# A nanobody against a dinitrogenase iron-molybdenum cofactor biosynthesis domain

The target, a dinitrogenase iron-molybdenum cofactor biosynthesis domain-containing protein from Bacteroidota: MKKRVAIPVTNEQLSEFFGECNHYEIFGIDGKIVDRERMSLPAGTTTSELPGWLEEMGITDVITFRVNPKIIHLFASKKVNLFVGVPVNSPEVLIEEYLQGKLESDEKIIREITYSTKKIDV

The starting nanobody (VHH): QVQLVESGGGLVQAGGSLRLSCAASGSSFRYAWMGWYRQAPGKQRELVAAILGPVLIDYADSVKGRFTLSRDNAKNTVYLQMNSLKPEDTAVYYCNVRRYDSYWGQGTQVTVSS

Folding the sequences together gives this model.
Amino acid sequence: MKKRVAIPVTNEQLSEFFGECNHYEIFGIDGKIVDRERMSLPAGTTTSELPGWLEEMGITDVITFRVNPKIIHLFASKKVNLFVGVPVNSPEVLIEEYLQGKLESDEKIIREITYSTKKIDV
Amino acid sequence: QVQLVESGGGLVQAGGSLRLSCAASGSSFRYAWMGWYRQAPGKQRELVAAILGPVLIDYADSVKGRFTLSRDNAKNTVYLQMNSLKPEDTAVYYCNVRRYDSYWGQGTQVTVSS
Repeated sequence: MKKRVAIPVTNEQLSEFFGECNHYEIFGIDGKIVDRERMSLPAGTTTSELPGWLEEMGITDVITFRVNPKIIHLFASKKVNLFVGVPVNSPEVLIEEYLQGKLESDEKIIREITYSTKKIDV
Repeated sequence: QVQLVESGGGLVQAGGSLRLSCAASGSSFRYAWMGWYRQAPGKQRELVAAILGPVLIDYADSVKGRFTLSRDNAKNTVYLQMNSLKPEDTAVYYCNVRRYDSYWGQGTQVTVSS
């Protein structure tokens, strides 16, 4: 099964907040990495529009550390798998963990995002 | 290979209750996305309720206060308790589990008569 995995990147690392990144690194996967490309965010696109945009671009998976619960909800209606709370690391490390089936969402970060009194703007 | 077993649908009169179950086999989905979607004839599939890991993500506005999603991690099962059912709730209800791949149940018919 082919995958197109998007990683939001800031300063060569997974962005701390989903909607605040310099670009997306996109990895094409067909049992192994078969493609890698860089994709810029469209000018003027709001964070709420990103889940639909990523689905439209054929993205199958998105790796995130922190992400607004409203945005998680928007992904619920899309054909896009979302990982939440993945520790910040380089795209190369993260995609290798993905290929090995070791990448998982993190319960502590999900609880923190959901039950925090502080608004997460991404 | 993941398999989903849905149960609990059927015919019920308005105001009645049903409890849907979805048991997942093949691997643990403790930290996975699990939820229920529904599709009425001629309409697009819509989210009913979902949970990501230990945390409820949300309910559709149309079911808030009437439907309750719960999860039994030991049985790898999610439940949808549907109370105060309305004819508008008539649809095929699908269980969905997501991790690296997205898995869908075959669907279970819920029909609510006036």

The site spanned a helical stretch from target Pro69 to Ser77, strand residues Lys3 and Asn81 to Val84, and a helix-loop-helix from Glu97 to Tyr115. Nanobody numbering is sequential rather than by an antibody scheme. All structures were computed, and every verdict on binding is a prediction from a modelled interface, not a measurement. Each variant was built on, and compared with, the best design so far, here called the template.

## Tyr100His

Tyr100, in the nanobody's CDR3, lay against target Phe83, Tyr98, Gly101 and Leu103. It hydrogen-bonded to the Leu103 backbone, and through its own backbone to target Lys3 and Asn81. With histidine there, the modelled interface deteriorated sharply, and no reliable pose emerged. The smaller, more polar ring probably could neither fill this largely nonpolar pocket nor reach the same hydrogen-bond partner.

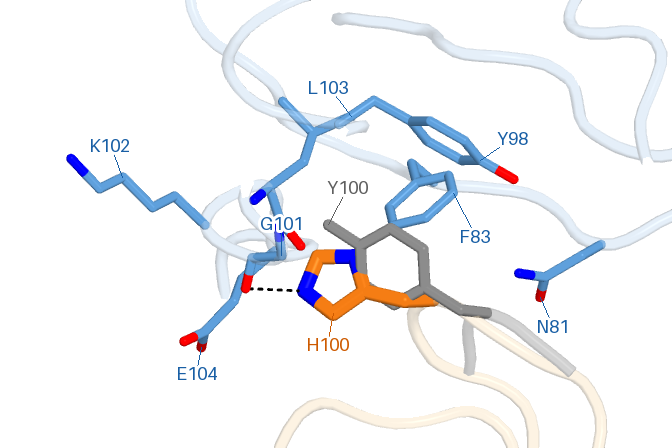
Tyr100His near target Phe83, Tyr98 and Leu103, with the old side chain in gray, the new one in orange and target residues in blue. Throughout, dashed lines are the polar contacts of just the one model drawn; the discussion ignores those that don't recur across predictions.

## Pro54Ala

Pro54, in CDR2, rested on target Glu107 and Arg111. Alanine left the modelled interface about as good as before, and the template stayed. It only grazed Glu107, and neighbouring Val55 lost target Thr114, which suggests that these contacts contributed little.

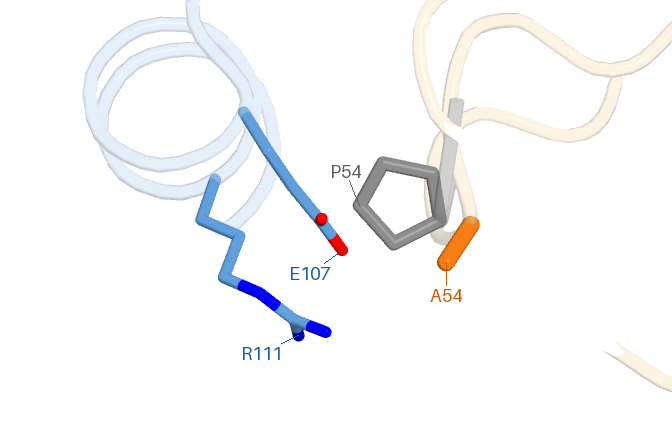
Pro54Ala beside target Glu107 and Arg111.

## Leu52Thr

CDR2's Leu52 sat on a hydrophobic patch formed by target Val84 and Ile110. Threonine made the modelled interface deteriorate severely, leaving no trustworthy pose. A short, partly polar side chain would be expected to cover that patch poorly.

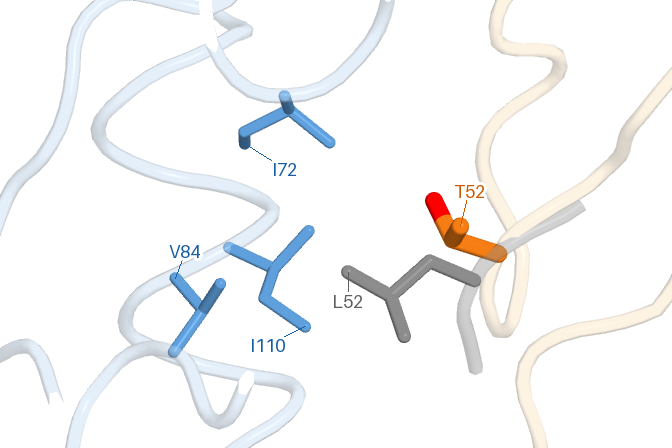
Leu52Thr with target Ile72, Val84 and Ile110.

## Asp58Thr

Asp58, at the end of CDR2, leaned against target His73. The modelled interface improved with threonine, and this variant became the template. Thr58 kept the packing and added a hydrogen bond to His73, the likely source of the gain. Elsewhere, nanobody Leu56 picked up target Ile110 and Ile113, while Arg98 lost its bond to the target's Phe75 backbone.

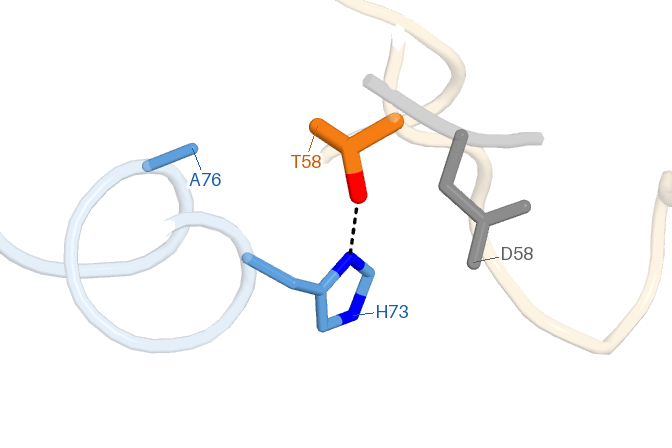
Asp58Thr next to target His73 and Ala76.

## Leu52Tyr and Asp101Asn

This variant changed both Leu52, on target Val84 and Ile110, and CDR3's Asp101, which formed a salt bridge with target Lys3. The modelled interface deteriorated, so neither mutation was kept.

Tyr52 actually reached further, adding packing on target Ile72 and Leu82 and hydrogen bonds to Ser105 and the Leu82 and Val84 backbones. Asn101, however, only brushed Lys3, and nanobody Leu56 lost target Ile110 and Ile113. The missing salt bridge may have outweighed the new contacts, but the pair does not isolate it.

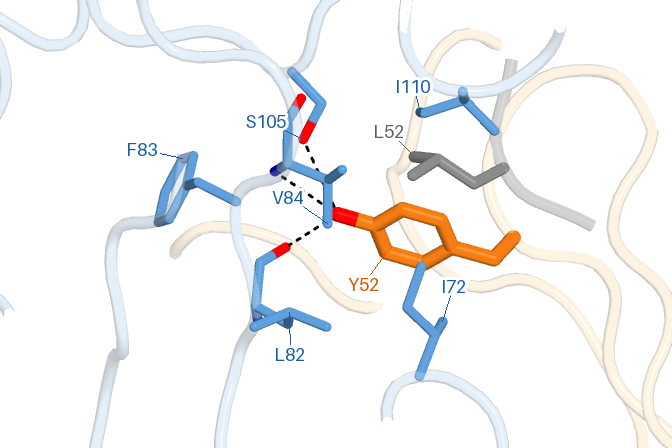
Leu52Tyr among target Ile72, Leu82, Val84, Ser105 and Ile110.

## Arg98Pro

In CDR3, Arg98 hydrogen-bonded to the backbone of target Ala76 and Lys78. Proline caused the modelled interface to deteriorate and was dropped. It settled against target Lys79 and Asn81, but nanobody Tyr100 lost its contacts with target Lys3, Phe83 and Tyr98. Proline's rigid backbone probably reshaped the loop and partly unseated that tyrosine.

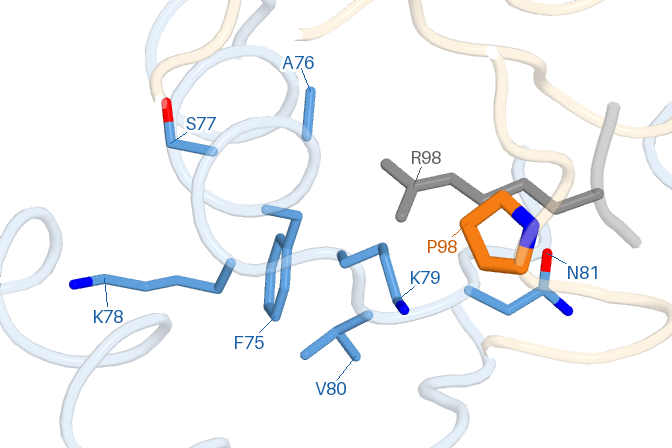
Arg98Pro near target Ala76, Lys78, Lys79 and Asn81.

## Tyr31Arg and Leu56Tyr

In the template, CDR1's Tyr31 hydrogen-bonded to target Glu107, and CDR2's Leu56 touched target Ile72, Ile110, Ile113 and Thr114. Together the two mutations improved the modelled interface, and both were carried forward.

Arg31 formed a salt bridge with target Glu104, a natural match for this acidic stretch. Tyr56 lay on target Pro69 and Ile72 and hydrogen-bonded to the backbone of Pro69 and His73. Either change, or both, could account for the gain.

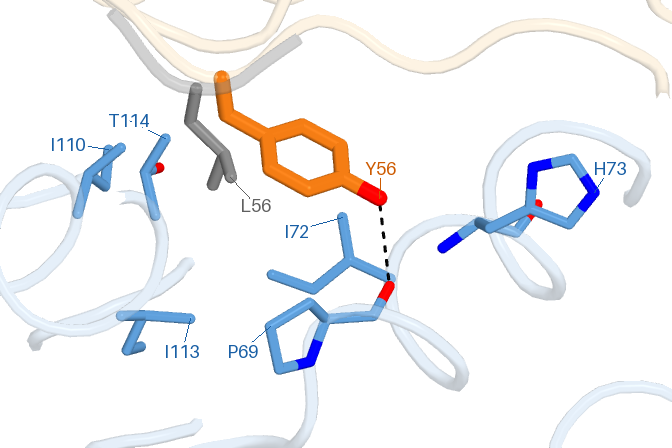
Leu56Tyr with target Pro69, Ile72, His73 and Ile110.

## Arg98Gln

By now, nanobody Arg98 was bonding to the backbone of target Ala76, Lys78 and Val80. Glutamine improved the modelled interface and joined the template.

Gln98 packed against target Asn81 and hydrogen-bonded to Lys79. Nanobody Asn96 and Ser102 also gained hydrogen bonds to that lysine, and framework Tyr37 packed on it. Removing a nearby positive charge probably let Lys79 settle into this polar cradle, without the backbone constraint of proline.

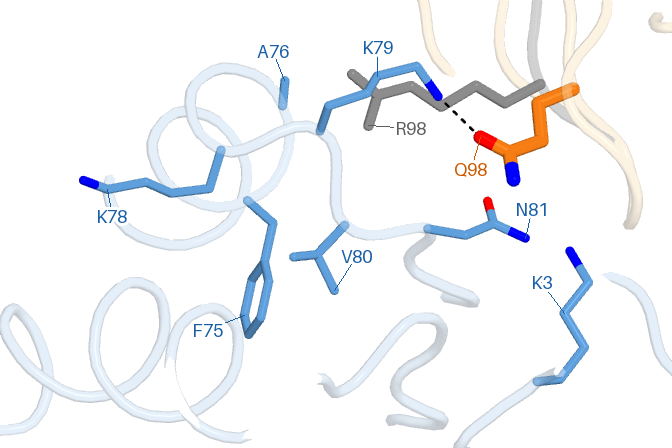
Arg98Gln beside target Lys78, Lys79, Val80 and Asn81.

## Tyr56Asn and Thr58Asn

Both CDR2 residues engaged the same target helix, Tyr56 at Pro69, Ile72 and His73, and Thr58 at His73. With two asparagines, the modelled interface deteriorated greatly and no dependable pose was found. Losing the aromatic surface is a plausible cause, though the change at 58 may share the blame.

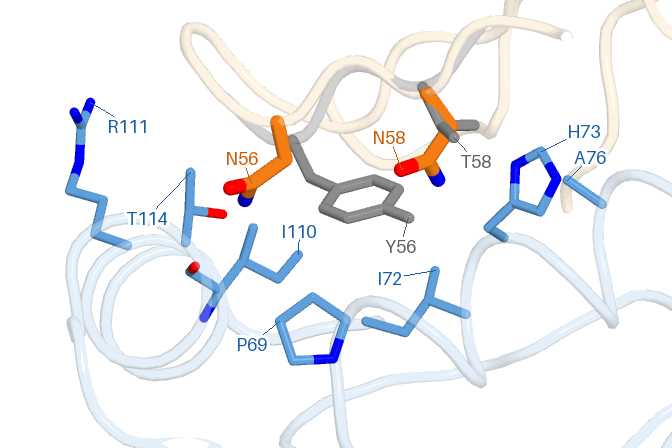
Tyr56Asn and Thr58Asn laid onto the template's pose, near target Pro69, Ile72 and His73.

## Asp101Phe

Nanobody Asp101 still paired with target Lys3. Phenylalanine brought a steep deterioration of the modelled interface, with no convincing pose. A bulky, uncharged ring cannot form that salt bridge, which probably mattered.

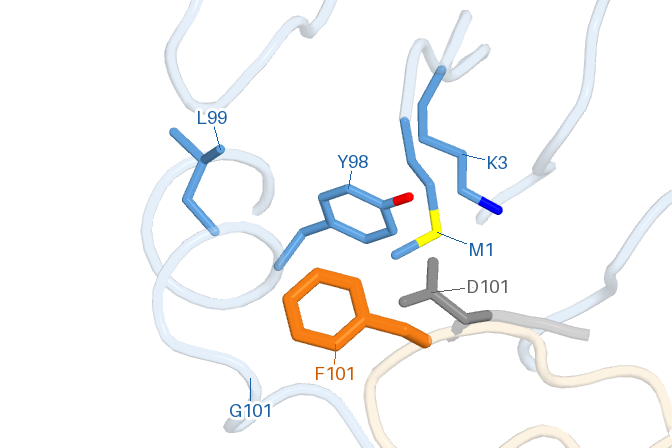
Asp101Phe near target Met1, Lys3 and Tyr98.

## Asp101Asn

Asparagine now replaced the aspartate facing target Lys3 without any accompanying mutation. The modelled interface deteriorated drastically, and the pose became uncertain. Since asparagine is almost the same size, the result points to the charge. The earlier variant combining it with Leu52Tyr had kept a pose, but on a different template.

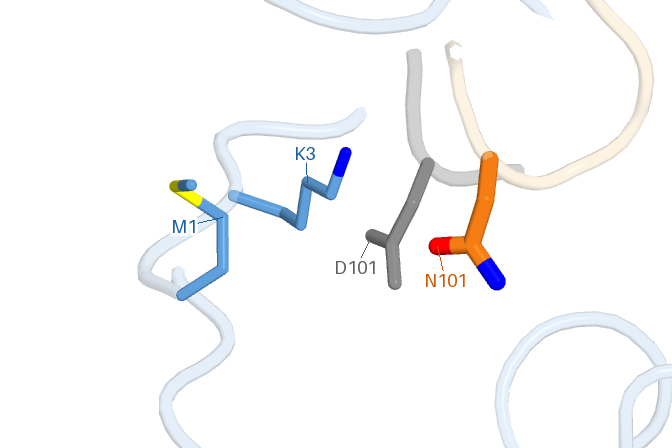
Asp101Asn beside target Met1 and Lys3.

## Ser102Tyr

CDR3's Ser102 supplied one of the hydrogen bonds to target Lys79. On changing it to tyrosine, the modelled interface deteriorated badly. Tyr102 packed on target Asn81 and bonded to the Val80 and Asn81 backbones, but nanobody Tyr37, Asn96 and Gln98 all lost their contacts with Lys79. The large ring seems to have crowded the lysine out of its cradle.

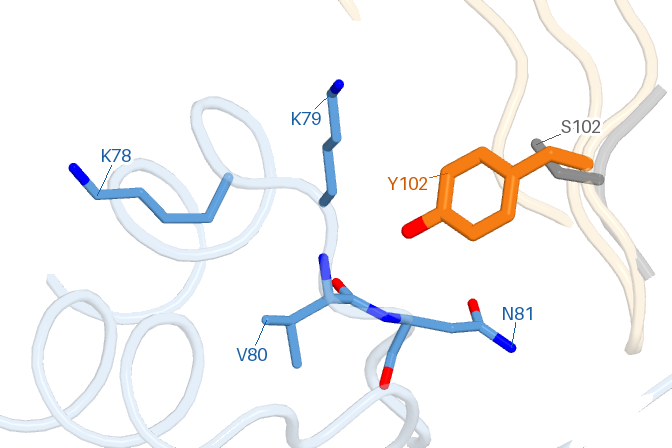
Ser102Tyr with target Lys79, Val80 and Asn81.

## Leu52Ile

Nanobody Leu52, against target Val84 and Ile110, was exchanged for its isomer. The modelled interface deteriorated by a wide margin. Ile52 touched target Ile72 instead, and nanobody Trp33 and Tyr56 lost hydrogen bonds to the target's Leu82 and Pro69 backbones. Like threonine, isoleucine branches close to the backbone, so shape appears to matter here as well as hydrophobicity.

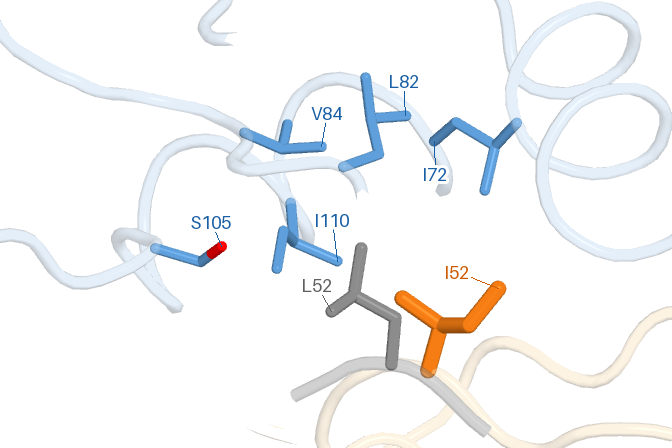
Leu52Ile among target Ile72, Val84 and Ile110.

## Asp101Ile

Isoleucine took the place of the CDR3 aspartate that paired with target Lys3. A large deterioration of the modelled interface followed, without a credible pose. This fits the other substitutions at 101, all of which removed the negative charge.

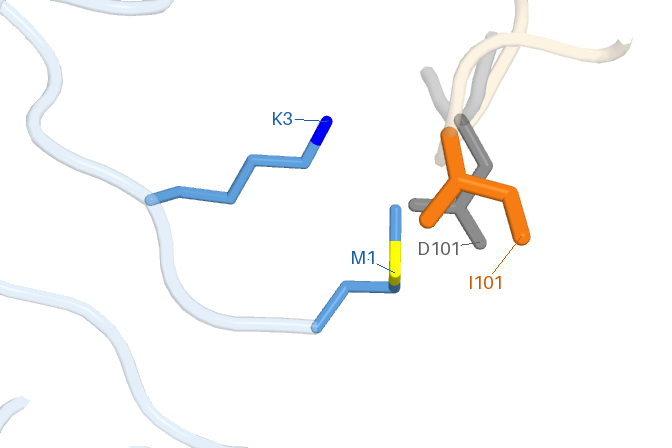
Asp101Ile laid onto the template's pose, near target Met1 and Lys3.

## Tyr100Ser

Nanobody Tyr100 still filled the pocket of target Phe83, Tyr98, Gly101 and Leu103. With serine, the modelled interface deteriorated heavily and no pose could be trusted. Serine keeps a hydroxyl, but it is presumably too short to fill the pocket or reach the Leu103 backbone.

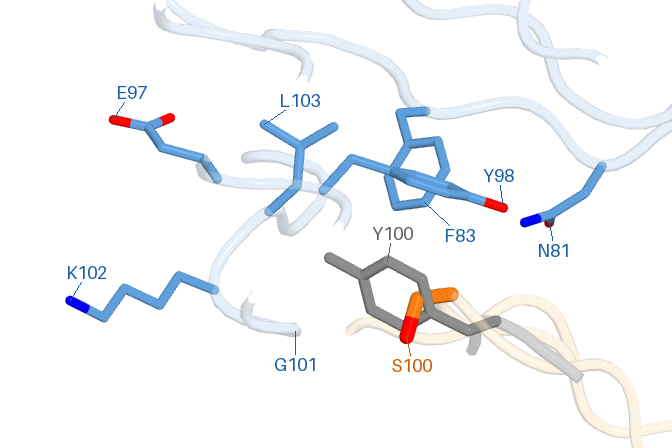
Tyr100Ser with target Phe83, Tyr98, Gly101 and Leu103.

## Tyr100Phe

This mutation kept the ring of nanobody Tyr100 and removed only its hydroxyl, the likely donor to the target's Leu103 backbone. The modelled interface deteriorated sharply, and the placement was unreliable. Aromatic packing alone was apparently insufficient without that hydrogen bond.

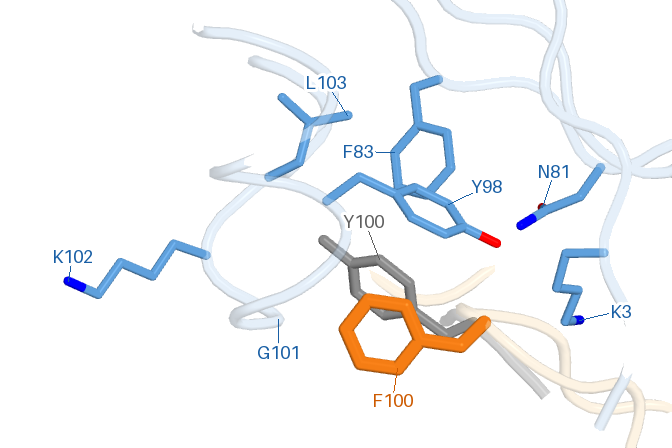
Tyr100Phe laid onto the template's pose, among target Phe83, Tyr98 and Leu103.

## Pro54Met and Ser102Trp

In the template, Pro54 rested on target Glu107, Ile110 and Arg111, while Ser102 bonded to target Lys79. The double mutation made the modelled interface deteriorate considerably.

Met54 had only a backbone hydrogen bond to Glu107. Trp102 lay against target Lys79 and Val80, but nanobody Asn96 and Gln98 lost their bonds to the lysine. The resemblance to Ser102Tyr suggests that bulk at 102 was harmful, although methionine may have contributed.

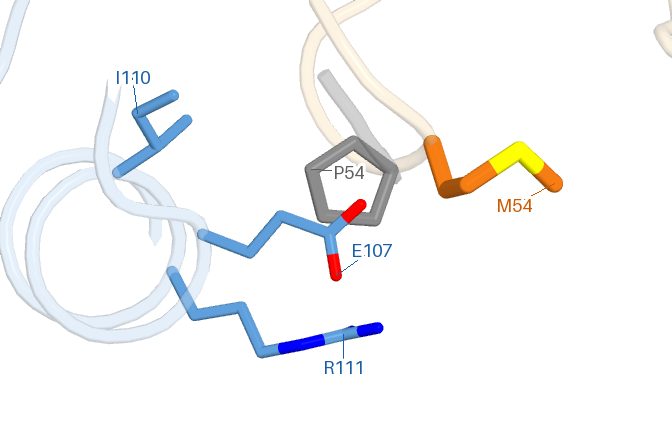
Pro54Met beside target Glu107, Ile110 and Arg111.

## Tyr100Thr

Threonine replaced the CDR3 tyrosine that lay between target Phe83, Tyr98 and Leu103. The modelled interface deteriorated severely, with no well-defined pose. Taken with histidine, serine and phenylalanine, this implies that the pocket needs both a full ring and a hydroxyl at its tip.

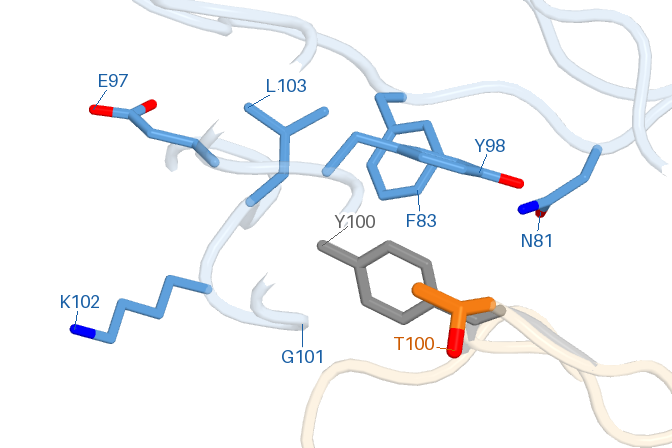
Tyr100Thr near target Phe83, Tyr98, Gly101 and Leu103.

## The final design

The best design carried Tyr31Arg, Leu56Tyr, Asp58Thr and Arg98Gln. Its modelled interface was confidently predicted and greatly improved over the start.

Its sequence: QVQLVESGGGLVQAGGSLRLSCAASGSSFRRAWMGWYRQAPGKQRELVAAILGPVYITYADSVKGRFTLSRDNAKNTVYLQMNSLKPEDTAVYYCNVQRYDSYWGQGTQVTVSS

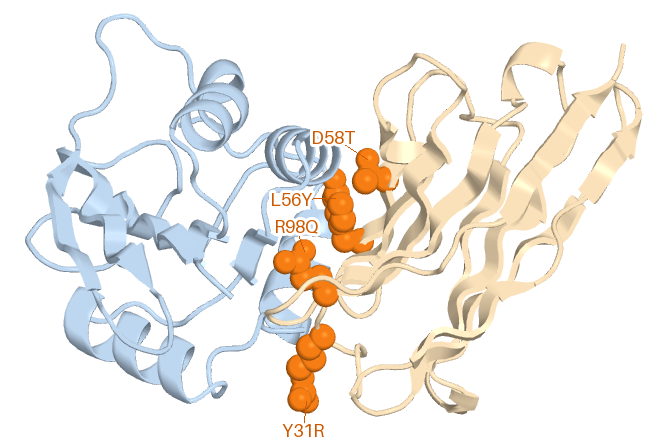
The whole final complex, with the target in pale blue, the nanobody in pale orange and the side chains that differ from the start as orange spheres.

## What this target wants

In CDR3, the predictions favor tyrosine at 100, packed against target Phe83 and Tyr98 and bonded to the Leu103 backbone, and aspartate at 101 opposite target Lys3. They also favor neutral polar side chains around target Lys79, supplied by nanobody Asn96, Gln98 and Ser102.

In CDR2, they favor leucine at 52 on target Val84 and Ile110, and threonine at 58 against His73. Tyrosine at 56, on target Pro69 and Ile72, and arginine at 31 in CDR1, facing Glu104 and Glu107, were favored as a pair. Position 54 tolerated alanine.

The predictions argue against replacing nanobody Tyr100, removing the charge at 101, or introducing proline at 98, large rings at 102, beta-branched residues at 52, or asparagines at both 56 and 58. New contacts at a mutated position were a poor guide when neighbouring residues lost theirs.